A binder for this site, on a transcriptional repressor from an Anaerolineae bacterium, had to satisfy a chemically mixed surface. Exposed leucine, proline and aromatic side chains offered nonpolar contact, but they lay among acidic, basic and amide groups that are costly to bury without partners.

Target sequence: MTMTFQQQARDAIRDSGGRITPQREILFDLLAHVENDIDADALFRLAAQQDPNISLPTVYRTLNTLEDADVIAAQYVSTDHERKVYRVNNRKNVFHFTCRRCGKVTPVTSKLVDQLRRELGSQIGADVVTLCMCAGGLCEDCRKEESGL

Starting minibinder, 66 residues: SSNLTPRQRARLRRLARYFVAHLPKEDDPDPVSFEEFKRNFLRRHGLRGEQARQFLRYLAEELAAQ

In silico complex, binder last:
């Protein structure tokens, strides 16, 4: 009944005219099993440990295809939008908090995200399927340092 | 003149070096052309407008230096 992420990814690659290669299967498995969102550079480094023949151009093409097919989601993790991370598109209610001082990135969720998505959809008459949000401030450690405990 | 800060320029130079370090190879199992890699690279790093133009200038310098 429910397709695995890897099957959805294979379908997206085939629909784009691409072939399923051992290198792409490595990328699918990594995306499916990393516990946190991952940037493209970190994904490439992990994949290259398993197969040194994989190349950065292949990683970028694969990520573009999966993102265009809405099989993975990209989110910015800083308020200046210079850092982009990816996740399997089954965690639509997750966004990221970035500490302005130390750069720590913390995933956050809220039960209100579905409400917000529905409200925005009603406002414009659309089926809103993707919501991108950025949060920034001071993490707990940096807040404590600034307050002078 | 340019509106790019020194921090932005440093980032673009690092990105140009990163690009050259990972140029497509013809014997890759999944070959990607230079132009496709450049397009995908600009997209992945959000390089548009002035940042894209400056990145391409740094890229030309890096390619010439080999």
């Amino acid at each position: 009944m429910t397709m695995t992420f890897q099957q959805q990814a294979r379908d997206a690659i085939r629909d784009s005219g691409g072939r399923i290669t051992p290198q792409r299967e490595i990328l699918f498995d990594l995306l499916a099993h990393v516990e946190n969102d991952i940037d493209a550079d970190a994904l490439f480094r992990l994949a290259a440990q398993q197969d040194p023949n994989i190349s950065l151009p292949t990683v970028y093409r694969t990520l573009n295809t999966l993102e265009d097919a809405d099989v993975i989601a990209a989110q910015y993790v800083s308020t200046d939008h210079e850092r982009k991370v990816y996740r399997v598109n089954n965690r639509k209610n997750v966004f990221h908090f970035t500490c302005r001082r130390c750069g720590k990135v913390t995933p956050v969720t809220s039960k209100l995200v579905d409400q917000l998505r529905r409200e925005l959809g009603s406002q414009i008459g659309a089926d809103v399927v993707t919501l991108c949000m950025c949060a920034g401030g001071l993490c707990e450690d940096c807040r404590k340092e600034e307050s002078g405990l | 003149s340019s509106n790019l800060t020194p921090r932005q320029r440093a980032r673009l130079r690092r990105l140009a070096r990163y690009f050259v370090a990972h140029l497509p190879k013809e014997d890759d199992p999944d070959p990607v052309s230079f132009e496709e890699f450049k397009r995908n690279f600009l997209r992945r790093h959000g390089l548009r407008g002035e940042q894209a133009r400056q990145f391409l200038r740094y890229l030309a310098e890096e390619l010439a230096a080999q």

All structures and binding outcomes described here were predicted by computation, and none was measured. Each candidate was made from, and compared with, the best design so far, called the template. All substitutions were in the binder.

## Candidate 1: R11T

R11T was flagged for a large predicted loss of affinity. In the template, R11 in the binder's first helix lay against E82 in a target loop. Threonine is much shorter and uncharged, so it probably could not reach or complement that acid. The complex could not be modelled reliably, and the starting design remained the template.

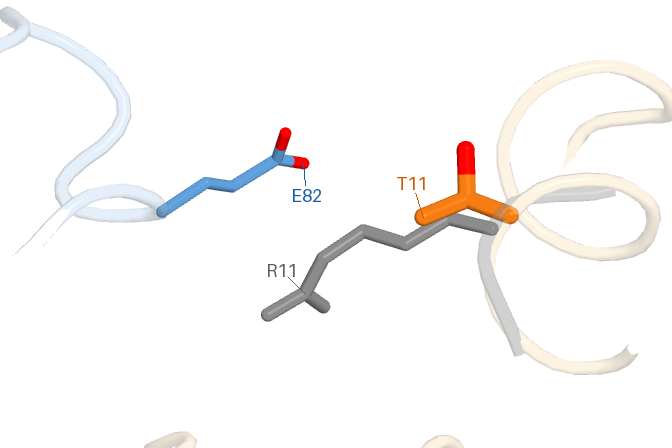
R11T beside target E82, with the variant overlaid on the template's pose, the old side chain in gray, the new one in orange and the target in blue. Only one of the repeated predictions is pictured each time, with dashes for its possible hydrogen bonds; the text follows the consensus of the predictions, so the two can differ.

## Candidate 2: D28F

Predicted binding after D28F was much weaker. D28, in the loop between the binder's first two helices, had formed a hydrogen bond with target S55. No dependable binding mode emerged for the candidate, which was set aside. A bulky, nonpolar ring may have been hard to accommodate at this polar edge.

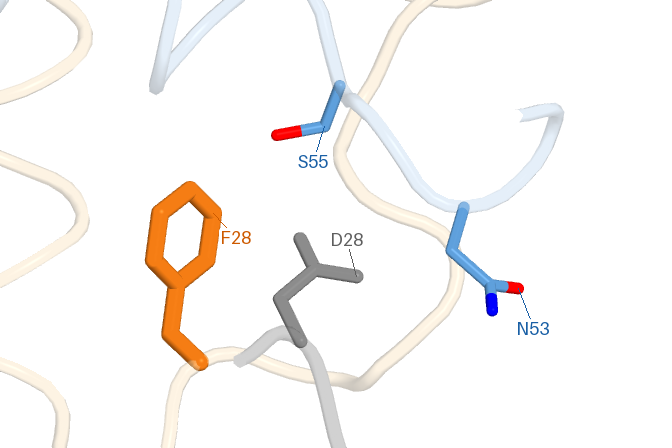
D28F, superposed on the template's pose, with target N53 and S55.

## Candidate 3: F41I

On assessment, F41I seemed to hurt predicted binding severely. F41, in the binder's second helix, had rested against target Y60. Isoleucine is also hydrophobic, but its shorter, branched shape may have been a poor replacement for a flat ring beside the tyrosine. The candidate's placement was uncertain, and F41 was retained.

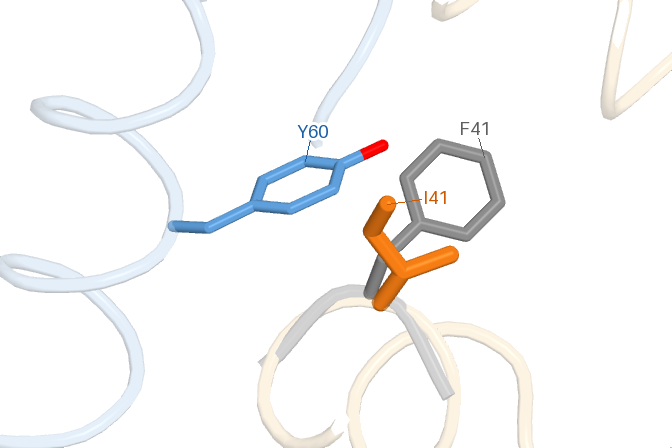
F41I and target Y60, with the variant placed on the template's pose.

## Candidate 4: F34K

With F34K applied, binding to the target was expected to be enhanced. Neither side chain at this second-helix position made a persistent contact with the target, so the contacts did not explain the gain. An indirect effect on the binder's fold or surface charge was possible. This candidate became the template.

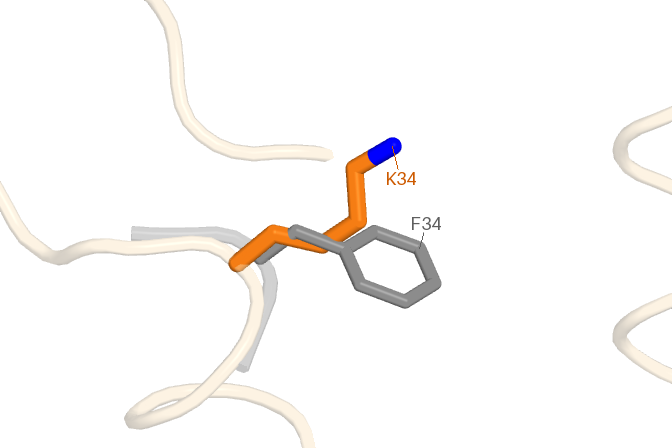
F34K, with no target residue near enough to be drawn.

## Candidate 5: F37P+N40S

F37P+N40S was flagged for a steep fall in predicted affinity. In the second helix, F37 had covered target L56, P57 and Y60, while N40 hydrogen-bonded to target N64. Proline removes the ring and tends to disrupt helices, and serine has less reach than asparagine. Either could have explained the lack of a reliable modelled complex, and neither was kept.

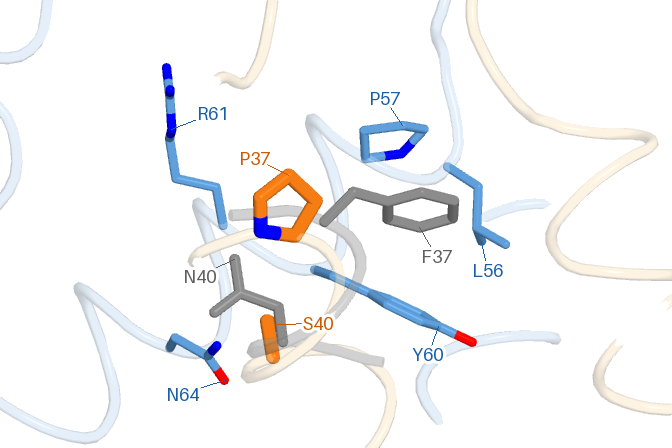
F37P+N40S, overlaid on the template's pose, with target L56, P57, Y60, R61 and N64.

## Candidate 6: D28Y+P29F

Computed binding after D28Y+P29F was far weaker. In the template's loop, D28 bonded to target S55, and P29 made a backbone hydrogen bond with target R19. The candidate had no well-defined position on the target and was dropped. As with D28F, aromatic bulk seemed ill suited to this stretch, although the two substitutions could not be judged separately.

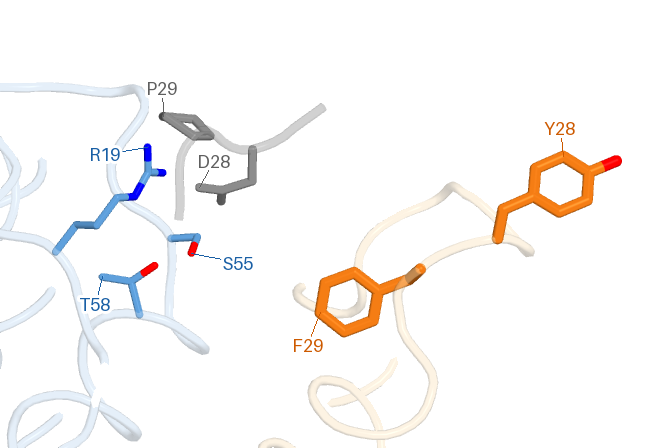
D28Y+P29F, superposed on the template's pose, with target R19, S55 and T58.

## Candidate 7: Y18K+P29D

Y18K+P29D appeared to harm predicted binding greatly. Y18, in the first helix, had hydrogen-bonded to target D41 and lain against both D41 and L56. Lysine might pair with the acid, but it lacks the ring's broad surface. P29D also altered the residue bonded through the backbone to target R19, so the cause was unresolved. No trustworthy complex was obtained, and the template stood.

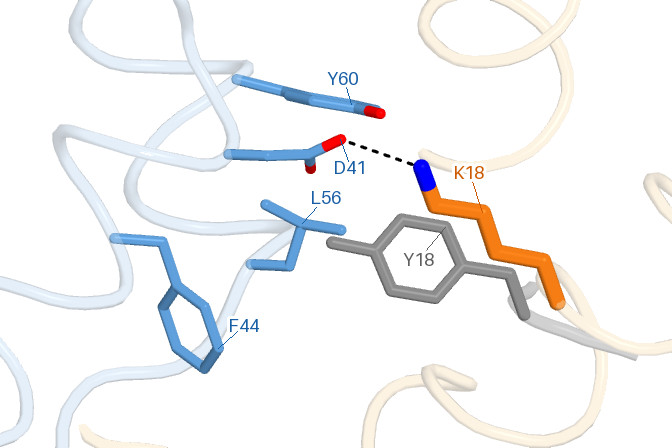
The Y18K substitution with target D41, F44, L56 and Y60.

## Candidate 8: P29L

With P29L applied, binding was expected to be sharply reduced. The template's hydrogen bond to target R19 involved the backbone, and its fate was unknown because the candidate could not be placed with confidence. A larger hydrophobic side chain may have suited the polar surroundings poorly. The substitution was discarded.

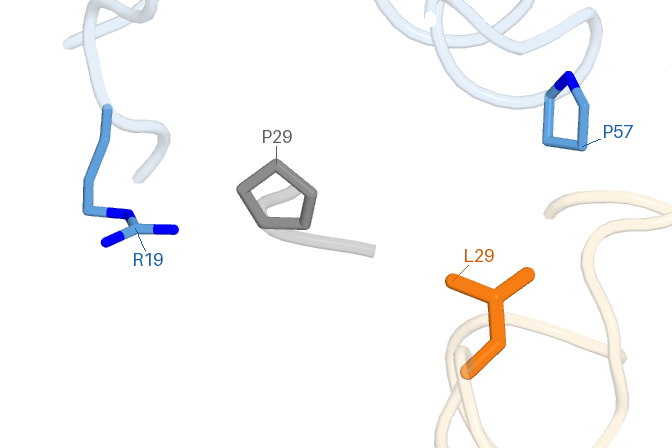
P29L, placed on the template's pose, with target R19 and P57.

## Candidate 9: P29E+R44N

P29E+R44N was flagged for a predicted affinity gain. E29 kept the backbone bond to target R19, added contact with target T21 and Q23, and hydrogen-bonded to Q23, although it approached the similarly charged target D51.

In the second helix, R44 had contacted target Y60 and Y86, hydrogen-bonded to N64 and Y86, and formed a salt bridge with E67, but it sat near the target's positive K84. N44 gave up the N64 and E67 interactions, stayed against Y60, and hydrogen-bonded to both tyrosines. Relief of repulsion from K84 and the new loop contacts were both plausible contributors, and neither was isolated. Binder D28 lost its bond to target S55, suggesting that this bond was dispensable. Both substitutions were carried forward.

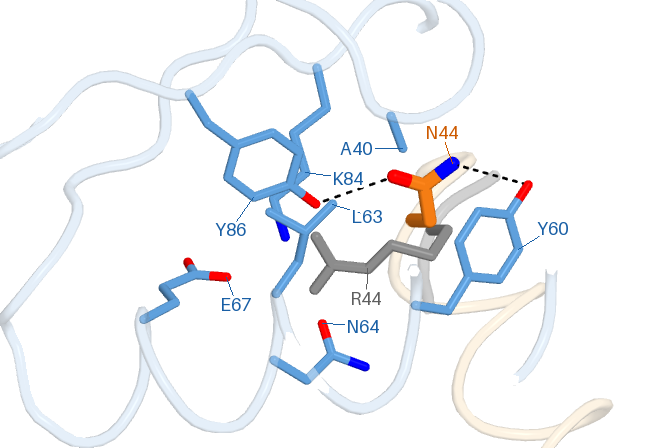
The R44N substitution among target residues including Y60, N64, E67, K84 and Y86.

## Candidate 10: E36Q

Predicted binding after E36Q was weaker. E36, in the second helix, had formed a salt bridge with target R61, whereas glutamine only grazed that arginine. Because the two side chains are similar in size, the result pointed to the negative charge as the useful feature. E36 was retained.

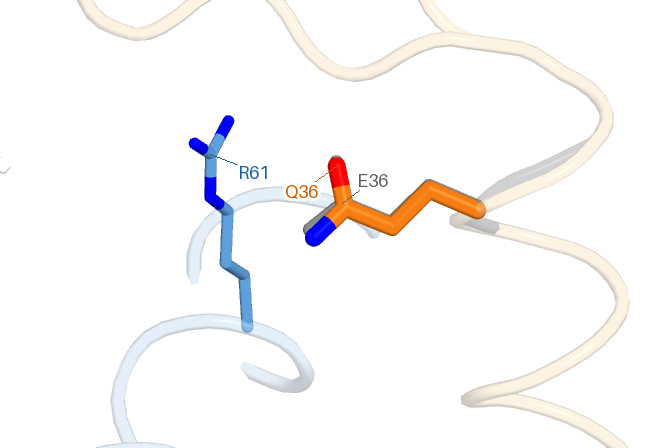
E36Q beside target R61.

## Candidate 11: E36D+R43L

On evaluation, E36D+R43L seemed to impair predicted binding substantially. D36 kept the charge but scarcely reached target R61, and binder D30 also lost its salt bridge to that residue. Further along the second helix, R43 had lain against target N64 and paired with E67 and D68, despite the nearby K84. L43 made only a backbone hydrogen bond with target Y76. Charge pairing was thus lost in both regions, which probably explained the decline without showing which mattered more. The pair was rejected.

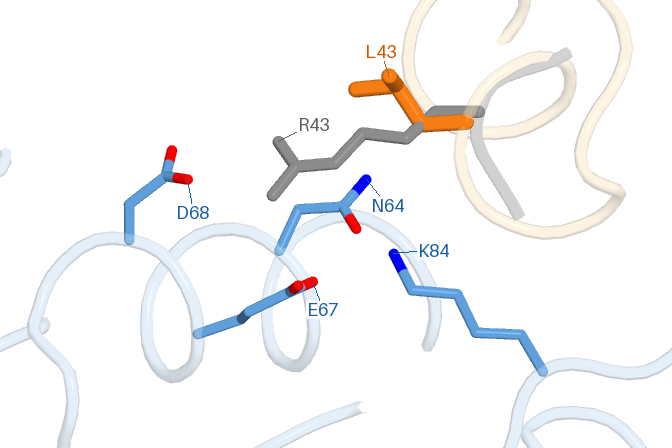
The R43L substitution with target N64, E67, D68 and K84.

## Candidate 12: P31G

With P31G applied, predicted binding was roughly maintained. Loop residue P31 had made a backbone hydrogen bond with target R61, which G31 hardly contacted. Binder D30 gained contact with R61, including a backbone bond, and a hydrogen bond to target T58. E29 moved away from target Q23 and D51. The loop seemed to exchange interactions without net benefit, and the template was unchanged.

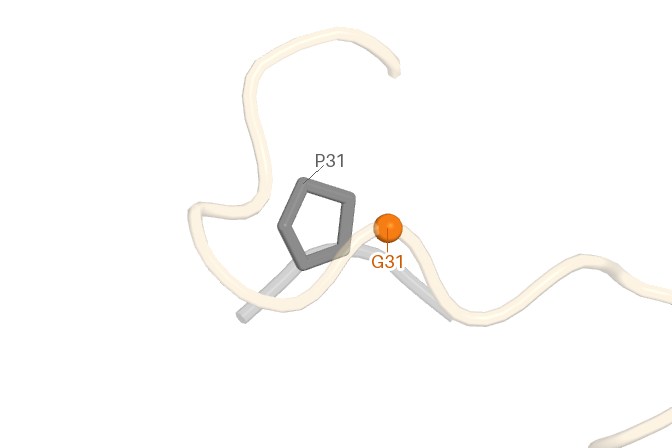
P31G, with no target residue within drawing range.

## Candidate 13: E26P+L47I

E26P+L47I was flagged as making little difference to predicted affinity. Both positions lay in binder loops and had no lasting contact with the target before or after substitution, consistent with the neutral result. Neither change was adopted.

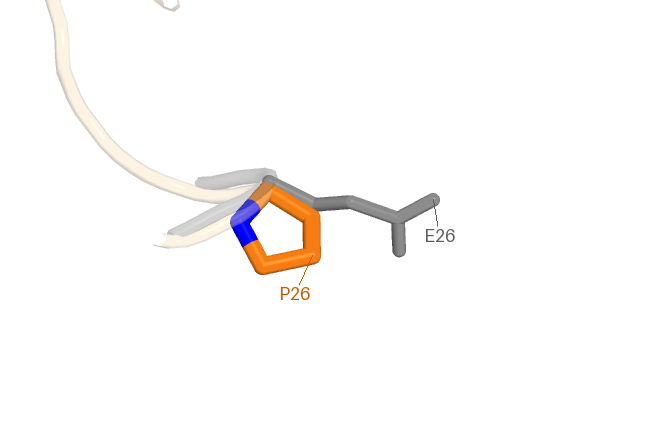
The E26P substitution, with no target residue close enough to show.

## Candidate 14: E50A

Computed binding after E50A was about the same. Neither glutamate nor alanine at this position in the binder's third helix engaged the target consistently, so the charge appeared to contribute little. The template kept E50.

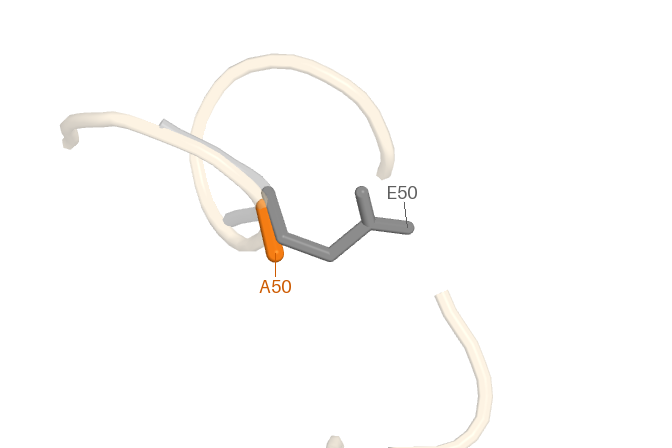
E50A, with no target residue near enough to appear.

## Candidate 15: D30S

D30S appeared to hurt predicted binding. Loop residue D30 had formed salt bridges with target R24 and R61, and had lain against T58 with a backbone bond to it. S30 made only side-chain and backbone hydrogen bonds with R61, while binder E29 lost its bond to target Q23 and its proximity to D51. A neutral hydroxyl was probably a poor substitute for a carboxylate between arginines, and D30 stayed.

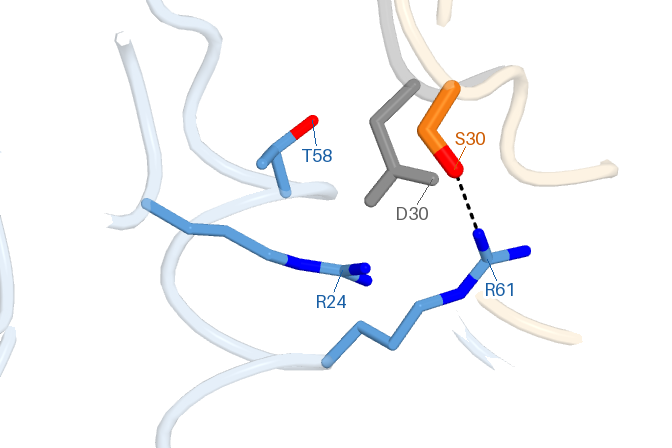
D30S with target R24, T58 and R61.

## Candidate 16: E29S+F41M

With E29S+F41M applied, binding was expected to be reduced. S29 only brushed target Q23, losing the glutamate's interactions with R19, T21 and Q23 along with its unfavorable approach to D51. M41 still lay against target Y60. New hydrogen bonds from binder D30 to target T58 and from binder N44 to target N64 did not compensate. The shorter loop side chain, the missing aromatic ring, or both may have been responsible, and the template was retained.

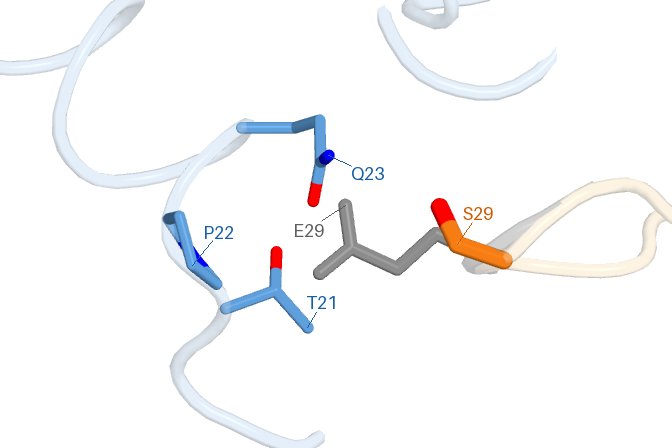
The E29S substitution with target T21, P22 and Q23.

## Candidate 17: V32L

V32L was flagged for a large drop in predicted affinity. Leucine contacted target P57 and R61, just as valine had. Elsewhere in the loop, however, D30 lost its backbone bond to target T58, and E29 lost its bond to target Q23 and moved away from D51. Binder N44 gained a bond to target N64, and binder H45 gained contact with target Y60. The extra bulk may have displaced the loop, although these shifts did not fully explain so large a loss. V32 was kept.

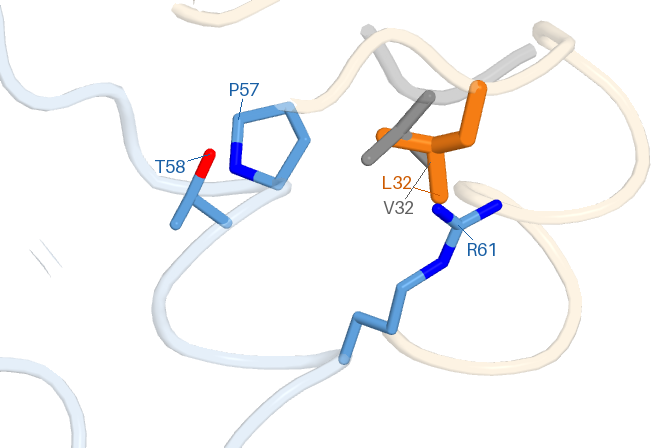
V32L with target P57, T58 and R61.

## Candidate 18: H45N

Predicted binding after H45N was stronger. At the end of the second helix, asparagine preserved the histidine's hydrogen bond to target Y60. The gains lay nearby: binder R43 and N44 formed hydrogen bonds with target N64, and R43 added a backbone bond with target K84. The smaller amide may have let the helix settle more favorably. This candidate became the template.

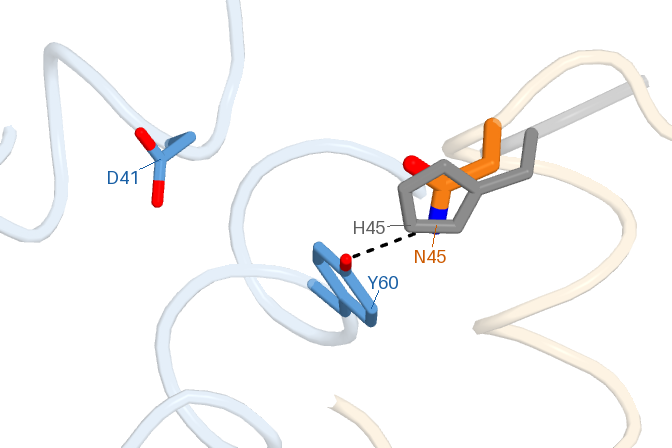
H45N with target D41 and Y60.

## Final design and site preferences

The best design overall carried P29E+F34K+R44N+H45N. Its interface was modelled with confidence, and it was predicted to bind far better than the starting design.

Final sequence: SSNLTPRQRARLRRLARYFVAHLPKEDDEDPVSKEEFKRNFLRNNGLRGEQARQFLRYLAEELAAQ

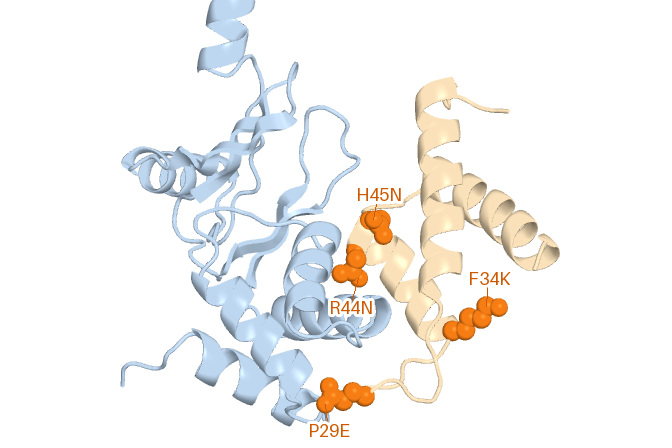
The final complex, with the target in pale blue, the binder in pale orange and side chains that differ from the start as orange spheres.

The predictions favored ring-bearing side chains over the target's nonpolar patch of F44, L56, P57 and Y60, supplied by binder Y18, H22, F37 and F41, with P24 and a compact V32 beside them. Of these, only F41 and V32 were tested alone. Around that patch, the models favored matched charges with sufficient reach: binder D30 and E36 toward target R61, D30 also toward R24, binder R11 toward target E82, and binder R43 toward target E67 and D68.

Neutral amides at binder positions 40, 44 and 45 served the polar groups of target Y60, N64 and Y86, and binder R48 bonded to target Y76. Glutamate at position 29 was favored in combination with N44, and lysine at position 34 was favored without a steady target contact. The predictions argued against large hydrophobic replacements at binder positions 28, 29 and 32, against isoleucine at 41, and against removing the charges that faced oppositely charged target residues at 11, 30 and 36.